The target is a bacteriocin immunity protein from Companilactobacillus: MDNSKQKLLLSLLVEFEKSFSKQINESVINQKIEQLVTDSVQELSNKQYRGSLFDKRVNELIKSVNHAKNDEHLIFNDYSRRLWEQISQISQRTTSFETAYSLIDILNSKNASLRL

The starting design is a 94-residue minibinder: SDEELEKFFDVKKLKKLQKIAQKLAKEMEKGEVKQSPDEIHDIADEIYEFMEKVLDKLLATKDKKSKVVKKVFKQLKELDKTHDKILDKLAKML

Predicted complex (target, then binder):
């Protein structure tokens, strides 16, 4: 991720943290994700977080939040949802190596032909 | 041919970077690393950029049943794990 995209992504994450933290929701998953986002933004704001270290930490955060959204009933207010869509689009390496490996494993298995 | 595929994926560099990454990870685990955090960052970024090139080539390759392709895939997974260890330890140094 180049430096300009890193700065933009960090600014969006800071704004997401603010918007999400103002959301009135007492659910366990919302409180857990609020803490995760706060901790991640503090870590990612360190100027020494650059290159592959920044990319990996952002991808881990995105995976955790998306998992909570899809499987654990995490709720966004409208502004947080719009910010999260922008965060997801700007993270050009949204396919983690683990996701790509799963796709390659499926294609290499004897059952790969059954997908089509 | 297998030789053409090994050249295409640059299997020599894949093996070389795995050895470099394993040595660095072991030195960091023992607290014996001589490199600065910035130097470790640069090594990790070089490894990551190469890993991305190998992954792009694997995703673009139509014949994924080749022995060489499967070997490259396994070696890429190993490098990714070692790279993760380097990054986790680097984060603790910061």
């Amino acid at each position: 991720m180049d430096n300009s995209k890193q700065k933009l992504l960090l600014s969006l994450l800071v704004e997401f943290e603010k918007s999400f933290s103002k959301q009135i929701n007492e659910s366990v998953i919302n409180q857990k994700i609020e803490q995760l986002v706060t901790d991640s933004v503090q870590e990612l704001s360190n100027k020494q977080y650059r290159g592959s270290l920044f990319d990996k930490r952002v991808n881990e955060l995105i995976k955790s939040v998306n998992h909570a959204k899809n499987d654990e009933h995490l709720i966004f207010n409208d502004y947080s949802r719009r910010l999260w869509e922008q965060i997801s689009q700007i993270s050009q390496r949204t396919t983690s190596f683990e996701t790509a490996y799963s796709l390659i494993d499926i294609l290499n298995s004897k059952n790969a032909s059954l997908r089509l | 041919s297998d030789e053409e595929l090994e050249k295409f994926f640059d299997v020599k560099k894949l093996k070389k970077l795995q050895k470099i990454a394993q040595k660095l990870a072991k030195e960091m685990e023992k607290g014996e690393v001589k490199q600065s955090p910035d130097e470790i960052h640069d090594i990790a970024d070089e490894i990551y950029e190469f890993m991305e090139k190998v992954l792009d080539k694997l995703l673009a390759t139509k014949d994924k049943k080749s022995k060489v392709v499967k070997k490259v895939f396994k070696q890429l997974k190993e490098l990714d794990k070692t790279h993760d260890k380097i990054l986790d330890k680097l984060a603790k140094m910061l």

The site on the target has two parts. One is largely polar, running from the loop residues Gln48, Tyr49 and Arg50 into a helix bearing Ser52, Leu53 and Lys56. The other is a hydrophobic helical face made of Phe97, Ala100, Tyr101, Ile104 and Leu107. The binder covers them with helices 3 and 4 and the adjoining loops.

Every structure and outcome here is computed, and none comes from a binding experiment. Each mutant is made by swapping binder residues in the best design so far.

What is the likely effect of p.His41Asp?

Result: Likely a loss in binding. His41, on binder helix 3, hydrogen-bonds to the backbone of target Gln48 and rests against target Arg50 and Leu53. With aspartate, the binder cannot be placed reliably, so its new contacts are unknown. A short, charged side chain may be a poor substitute for that packing. The starting design stays.

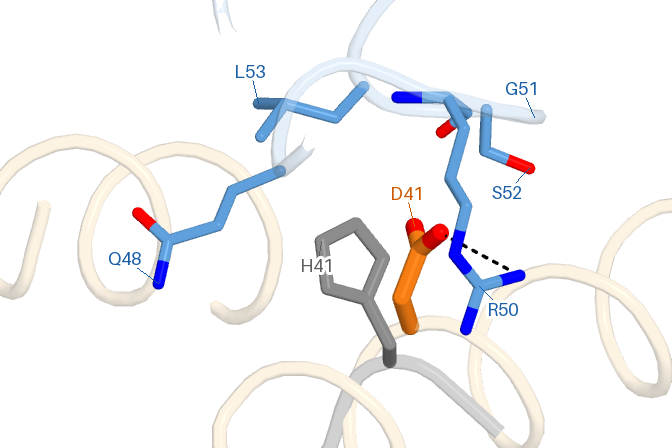
p.His41Asp beside target Gln48, Arg50 and Leu53, with the old side chain gray, the new one orange and target residues blue. Throughout, dashed lines are the polar contacts of just the one model drawn; the text goes by what most predictions agree on, which may be fewer bonds.

If p.His41Leu is made instead, is the binder stronger or weaker?

Result: Stronger, by prediction. Leucine gives up the hydrogen bond but still lies against target Arg50. Elsewhere, binder Asp45 and Asp88 gain salt bridges to target Arg50 and Lys56, respectively, and binder His83 hydrogen-bonds to target Ser52. Nonpolar contact with the arginine's hydrocarbon stem may matter more here than a polar group does. The swap is carried forward.

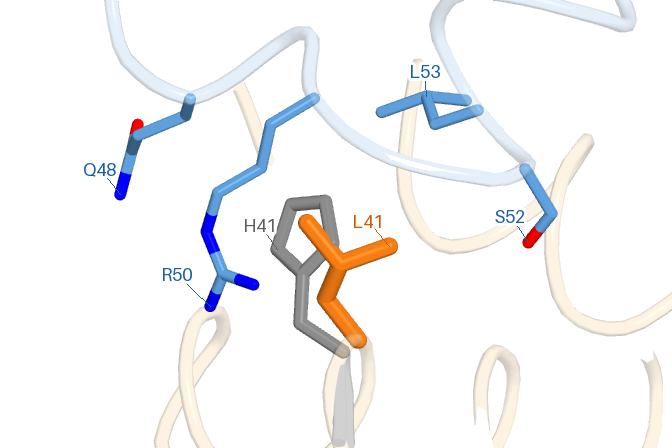
p.His41Leu beside target Gln48, Arg50, Ser52 and Leu53.

Gain, loss or no change from p.Lys64Arg?

Result: A predicted gain. In the loop between binder helices 3 and 4, lysine only grazes target Asn108, whereas arginine settles against both Leu107 and Asn108. Binder Lys77 loses its salt bridge to target Asp105. Arginine offers a broader tip with the same charge, though these contacts alone do not establish why it helps. The swap is kept.

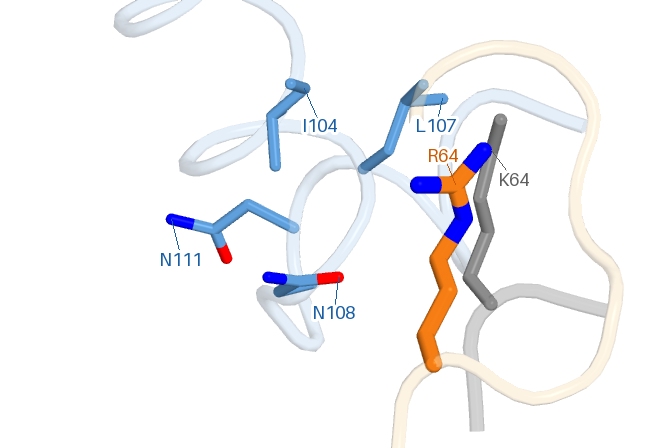
p.Lys64Arg near target Ile104, Leu107, Asn108 and Asn111.

Does p.Asp84Ser + p.Lys89Leu reduce the binder's affinity for the target?

Result: No, predicted affinity stays about the same. On binder helix 4, Asp84 forms a salt bridge with target Lys56, which serine hardly reaches. Position 89 has no lasting target contact with either side chain. The bridge seems dispensable, unless the two swaps offset each other. Neither is kept.

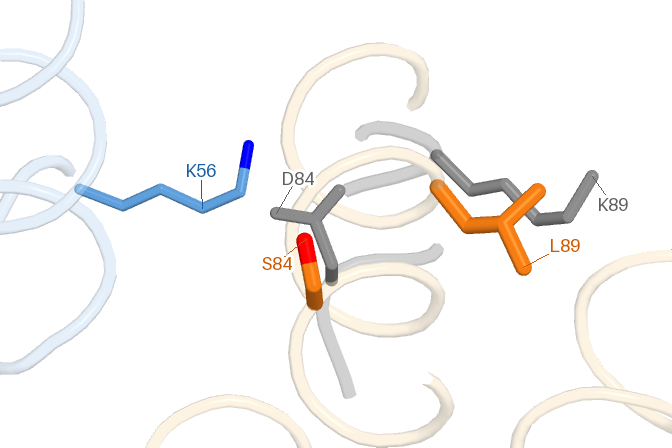
p.Asp84Ser + p.Lys89Leu, shown with target Lys56.

Does p.Met51Arg + p.Leu76Tyr damage the interface?

Result: Yes, predicted binding suffers badly. Met51 on binder helix 3 touches target Phe97, while arginine finds no stable partner. On helix 4, tyrosine at 76 meets target Ile104 where leucine meets Tyr101. Binder Leu55 and Leu59 also lose contact with target Tyr101 and Ile104, respectively. Added charge and bulk may disrupt the hydrophobic patch, but the blame cannot be divided. Both swaps are dropped.

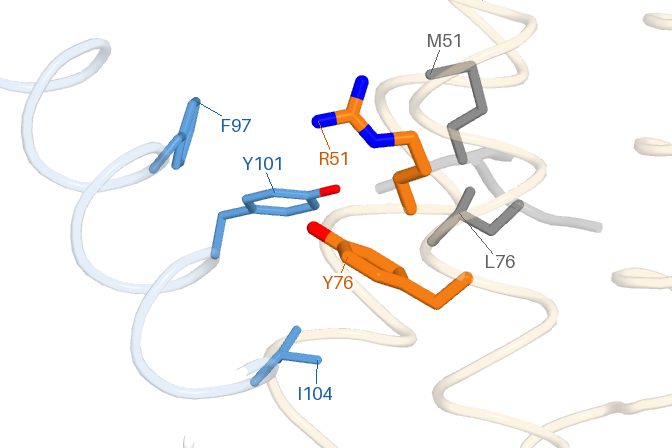
p.Met51Arg + p.Leu76Tyr around target Phe97, Tyr101 and Ile104.

What is the predicted binding consequence of p.Met51Phe?

Result: Decline. Phenylalanine still touches target Phe97, but binder Leu55 comes away from target Ala100 and Tyr101, and binder Glu52 loses a hydrogen bond to target Thr95. A rigid ring probably fits less easily than flexible methionine, even though both are hydrophobic. The binder keeps Met51.

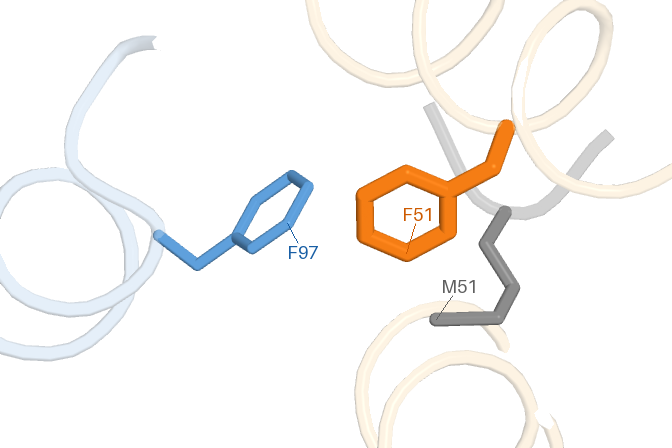
p.Met51Phe next to target Phe97.

What is the likely effect of p.Asp38Gln?

Result: Likely a loss in binding. Asp38, on binder helix 3, holds target Arg50 through a salt bridge and a backbone hydrogen bond. Neutral glutamine makes only glancing contact, which suggests that the negative charge helps secure this target loop. The swap is discarded.

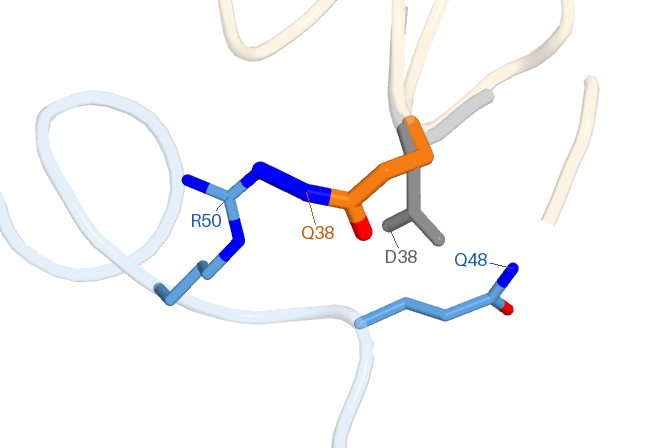
p.Asp38Gln near target Gln48 and Arg50.

Would p.Leu94Pro give a stronger or weaker binder?

Result: Weaker, as modelled. Leu94, the binder's last residue, nestles against target Gln48 and Tyr49. Proline keeps no consistent contact, perhaps because its ring lacks leucine's reach and restricts the backbone. Leucine stays.

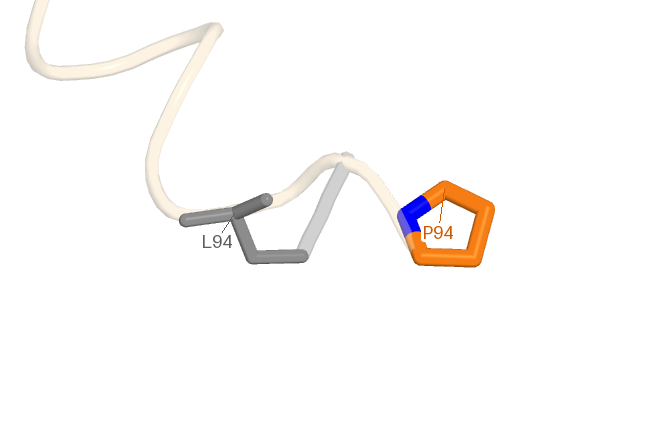
p.Leu94Pro, with the old binder superimposed on the new pose and no target residue near enough to draw.

Gain, loss or no change from p.Leu94Ser?

Result: A computed loss. Serine hydrogen-bonds to target Gln48 but gives up leucine's packing against Gln48 and Tyr49. The bond from binder Glu52 to target Thr95 also goes. Together with proline, this suggests that the binder's end needs a sizeable nonpolar side chain. Leucine stays again.

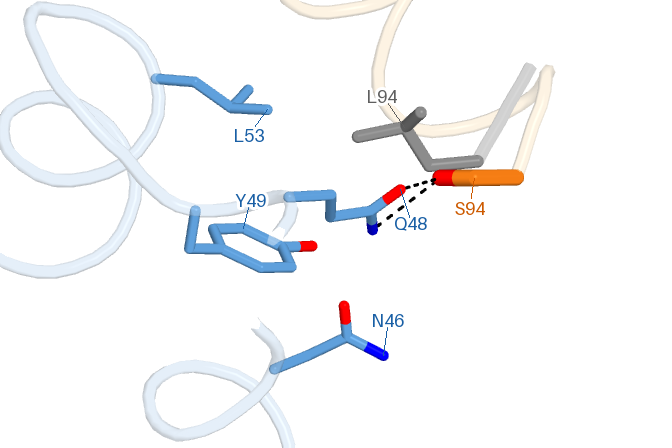
p.Leu94Ser among target Asn46, Gln48, Tyr49 and Leu53.

Does p.Ala44Leu + p.Arg64Tyr reduce affinity for the target?

Result: Yes, predicted affinity falls sharply. Position 44 on binder helix 3 only skims target Ser52 with either side chain, and tyrosine at 64 touches target Leu107 and Asn108 as arginine does. Binder Tyr48 loses its contact with target Ser52, possibly through crowding by the new leucine. These small changes do not explain so large a drop or single out either swap. Neither is kept.

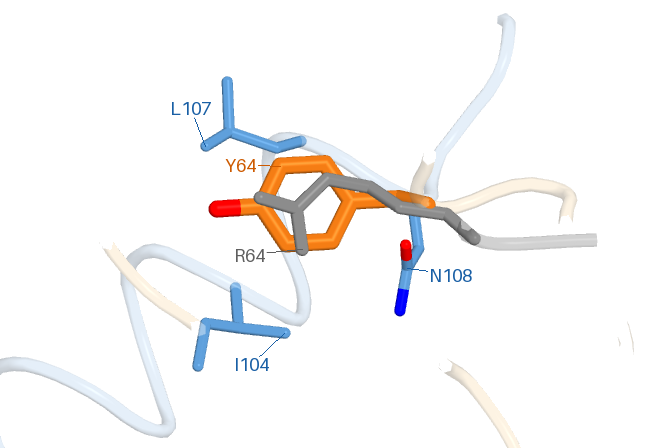
The p.Arg64Tyr swap beside target Ile104, Leu107 and Asn108.

Can you tell whether p.Leu55Tyr damages the interface?

Result: Yes, binding likely suffers in the prediction. Leu55, on binder helix 3, sits among target Phe97, Ala100 and Tyr101. Tyrosine adds a hydrogen bond to the backbone of target Ser96 but loses Tyr101, and binder Glu52 lets go of target Thr95. The long, flat side chain seems to fit this hollow less well than leucine. The swap is dropped.

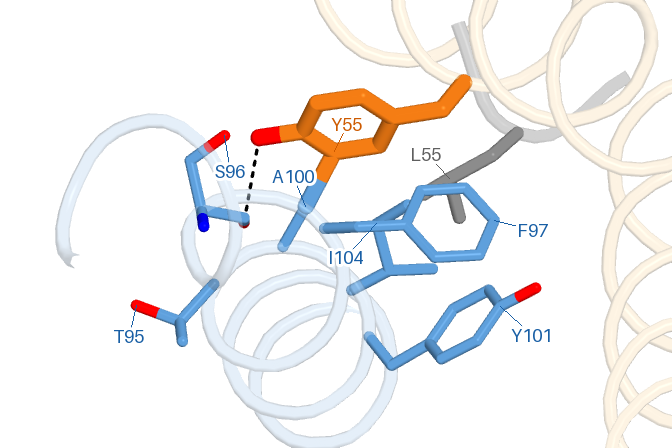
p.Leu55Tyr among target Ser96, Phe97, Ala100 and Tyr101.

What verdict describes the predicted effect of p.Asp45Ser + p.Tyr48Leu on binding?

Result: Decline, and a steep one. On binder helix 3, Asp45 forms a salt bridge with target Arg50 and hydrogen-bonds to the backbone and side chain of target Ser52. Binder Tyr48 spans target Ser52 and Phe97. The mutant has no trustworthy bound arrangement. Shortening both side chains plausibly removes an anchor between the two parts of the site, though their separate effects are unknown. Both swaps are discarded.

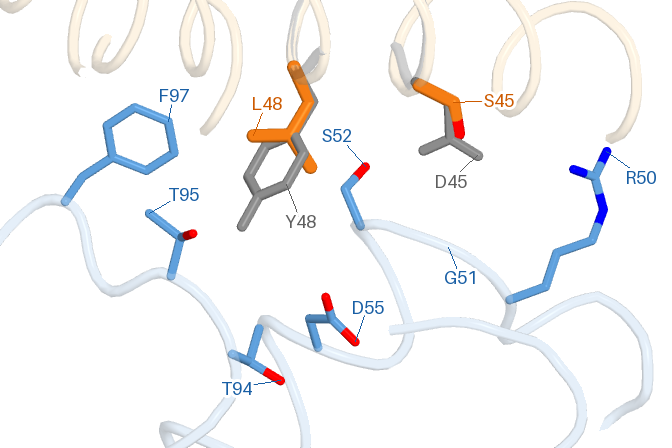
p.Asp45Ser + p.Tyr48Leu overlaid on the earlier design's pose, near target Arg50, Ser52, Asp55 and Phe97.

What is the likely effect of p.Leu55Gln?

Result: A loss in binding is expected. Glutamine still reaches target Phe97 and Ala100 but, like tyrosine, misses Tyr101. Binder Asp80 trades its hydrogen bond to target Tyr101 for contact with Phe97, and binder Glu52 again loses target Thr95. Both replacements point to a preference for a compact, nonpolar side chain. The binder keeps Leu55.

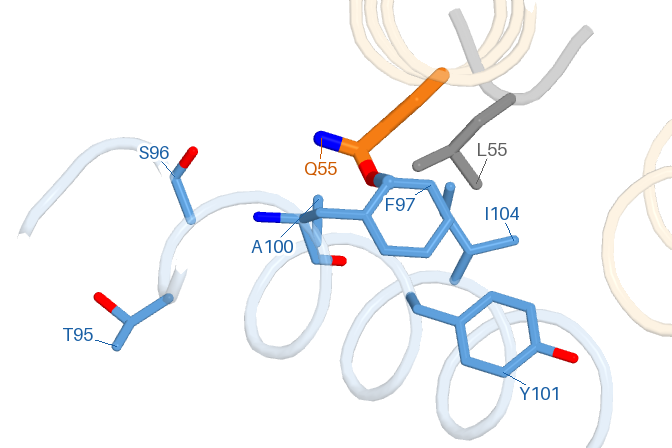
p.Leu55Gln among target Phe97, Ala100, Tyr101 and Ile104.

If p.Asp42Glu + p.Leu87Ile is made, is the binder stronger or weaker?

Result: Predicted to be stronger. On binder helix 3, glutamate at 42 forfeits aspartate's salt bridge to target Arg50. On helix 4, isoleucine at 87 keeps target Leu53 and Lys56 and exchanges Ser52 for Arg57. Target Lys56 gains packing from binder Tyr48, a salt bridge from binder Asp80 and a hydrogen bond from binder His83.

Meanwhile, target Arg50 loses its salt bridge with binder Asp45 and its backbone hydrogen bond with binder Asp38. The bond from binder Glu52 to target Thr95 goes too, so its loss alone is unlikely to explain the earlier declines. A closer hold on target Lys56 may outweigh all this, but neither swap can take sole credit. Both join the best design so far.

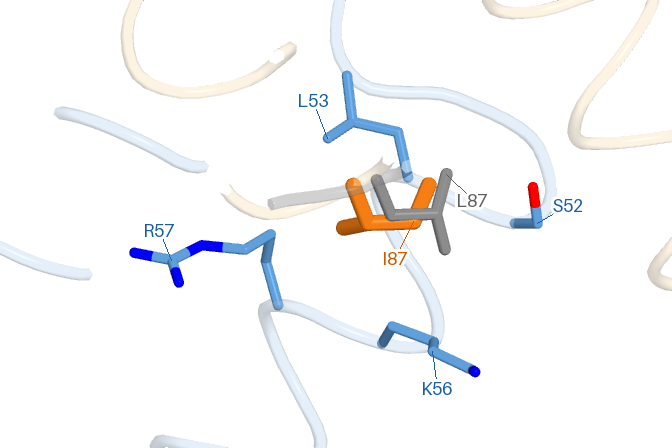
The p.Leu87Ile swap beside target Ser52, Leu53, Lys56 and Arg57.

Gain, loss or no change from p.Asp80Glu?

Result: A large predicted loss. Asp80, on binder helix 4, makes a salt bridge and a backbone hydrogen bond with target Lys56 and also hydrogen-bonds to target Tyr101. Glutamate merely leans on target Phe97 and Tyr101. Binder Tyr48 loses its packing against target Ser52 and Lys56, and binder His83 its bond to that lysine. The charge is unchanged, so the extra methylene probably pushes the carboxylate out of position. Aspartate stays.

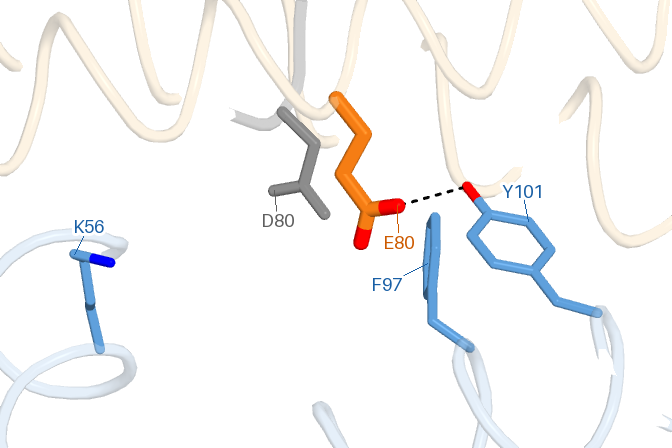
p.Asp80Glu near target Lys56, Phe97 and Tyr101.

Does p.Phe73Leu reduce the binder's affinity?

Result: No, computed affinity is about unchanged. At this helix 4 position, leucine covers target Tyr101 and Ile104 as phenylalanine does, although binder Leu59 slips off target Ala100. Hydrophobic contact apparently suffices without an aromatic ring. The swap is not adopted.

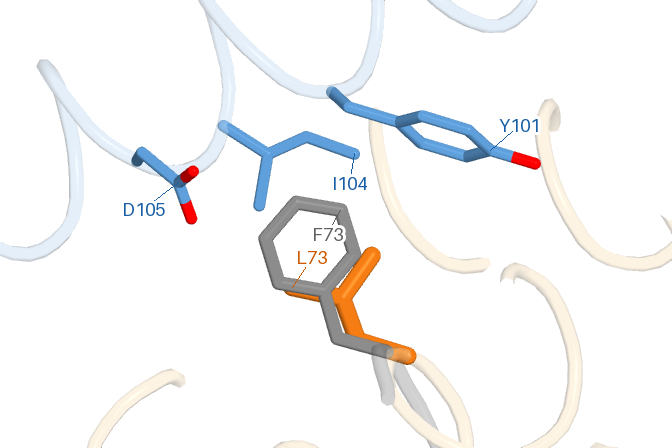
p.Phe73Leu beside target Tyr101, Ile104 and Asp105.

Would you say p.Arg64Gln damages the interface?

Result: No, binding is predicted to hold. Arginine in the binder loop lies against target Leu107 and Asn108, whereas glutamine only brushes Ile104 and Asn108. Neither the charge nor that packing seems essential, which leaves arginine's advantage over lysine unexplained. The binder keeps Arg64.

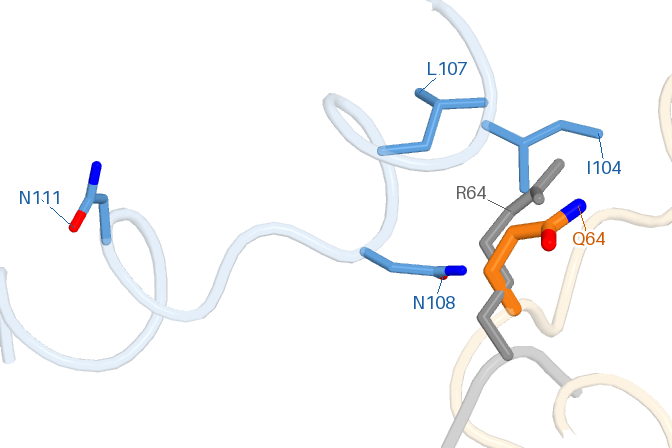
p.Arg64Gln near target Ile104, Leu107, Asn108 and Asn111.

What is the predicted binding consequence of p.Leu59Phe?

Result: None, or nearly so. Leu59, on binder helix 3, meets target Ala100, Leu103 and Ile104. Phenylalanine keeps these and extends to target Leu107. There seems to be room for a larger hydrophobic group here, but little benefit from it. Leucine stays.

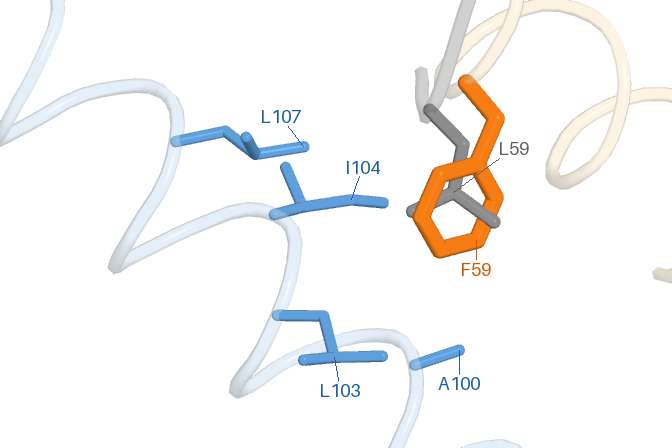
p.Leu59Phe beside target Ala100, Leu103, Ile104 and Leu107.

The best design overall carries p.His41Leu + p.Asp42Glu + p.Lys64Arg + p.Leu87Ile. It is predicted to bind far better than the starting design, and its interface is modelled with confidence.

Its sequence is: SDEELEKFFDVKKLKKLQKIAQKLAKEMEKGEVKQSPDEILEIADEIYEFMEKVLDKLLATKDRKSKVVKKVFKQLKELDKTHDKIIDKLAKML

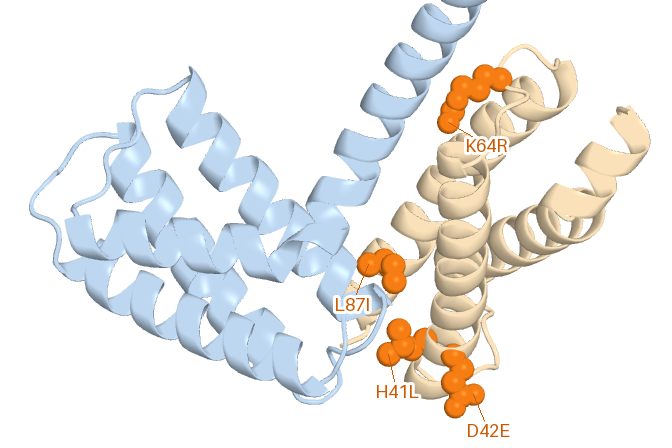
The whole final complex, with the target pale blue, the binder pale orange and side chains that differ from the start as orange spheres.

On the polar part of this target, the predictions favor well-placed acids flanked by nonpolar side chains. Binder Asp38 pairs with target Arg50, binder Asp45 hydrogen-bonds to target Ser52, and binder Asp80 links target Lys56 to Tyr101. The binder's Tyr48, His83 and Ile87 help enclose that lysine, while its Leu41 and Leu94 rest on the target loop. Support for binder Asp45, Tyr48 and Ile87 comes from paired swaps, and for His83 from contacts alone.

On the hydrophobic face, the predictions favor flexible methionine at binder position 51 and compact leucine at 55, both against target Phe97. There is more latitude at binder positions 59 and 73, where leucine and phenylalanine fare alike, and at 64, where glutamine about matches arginine.

The predictions argue against aspartate at binder position 41, neutral glutamine at 38, a longer acid at 80, aromatic rings at 51 or 55, glutamine at 55, and serine or proline at 94. At both 55 and 94, they favor keeping leucine's packing over gaining a hydrogen bond.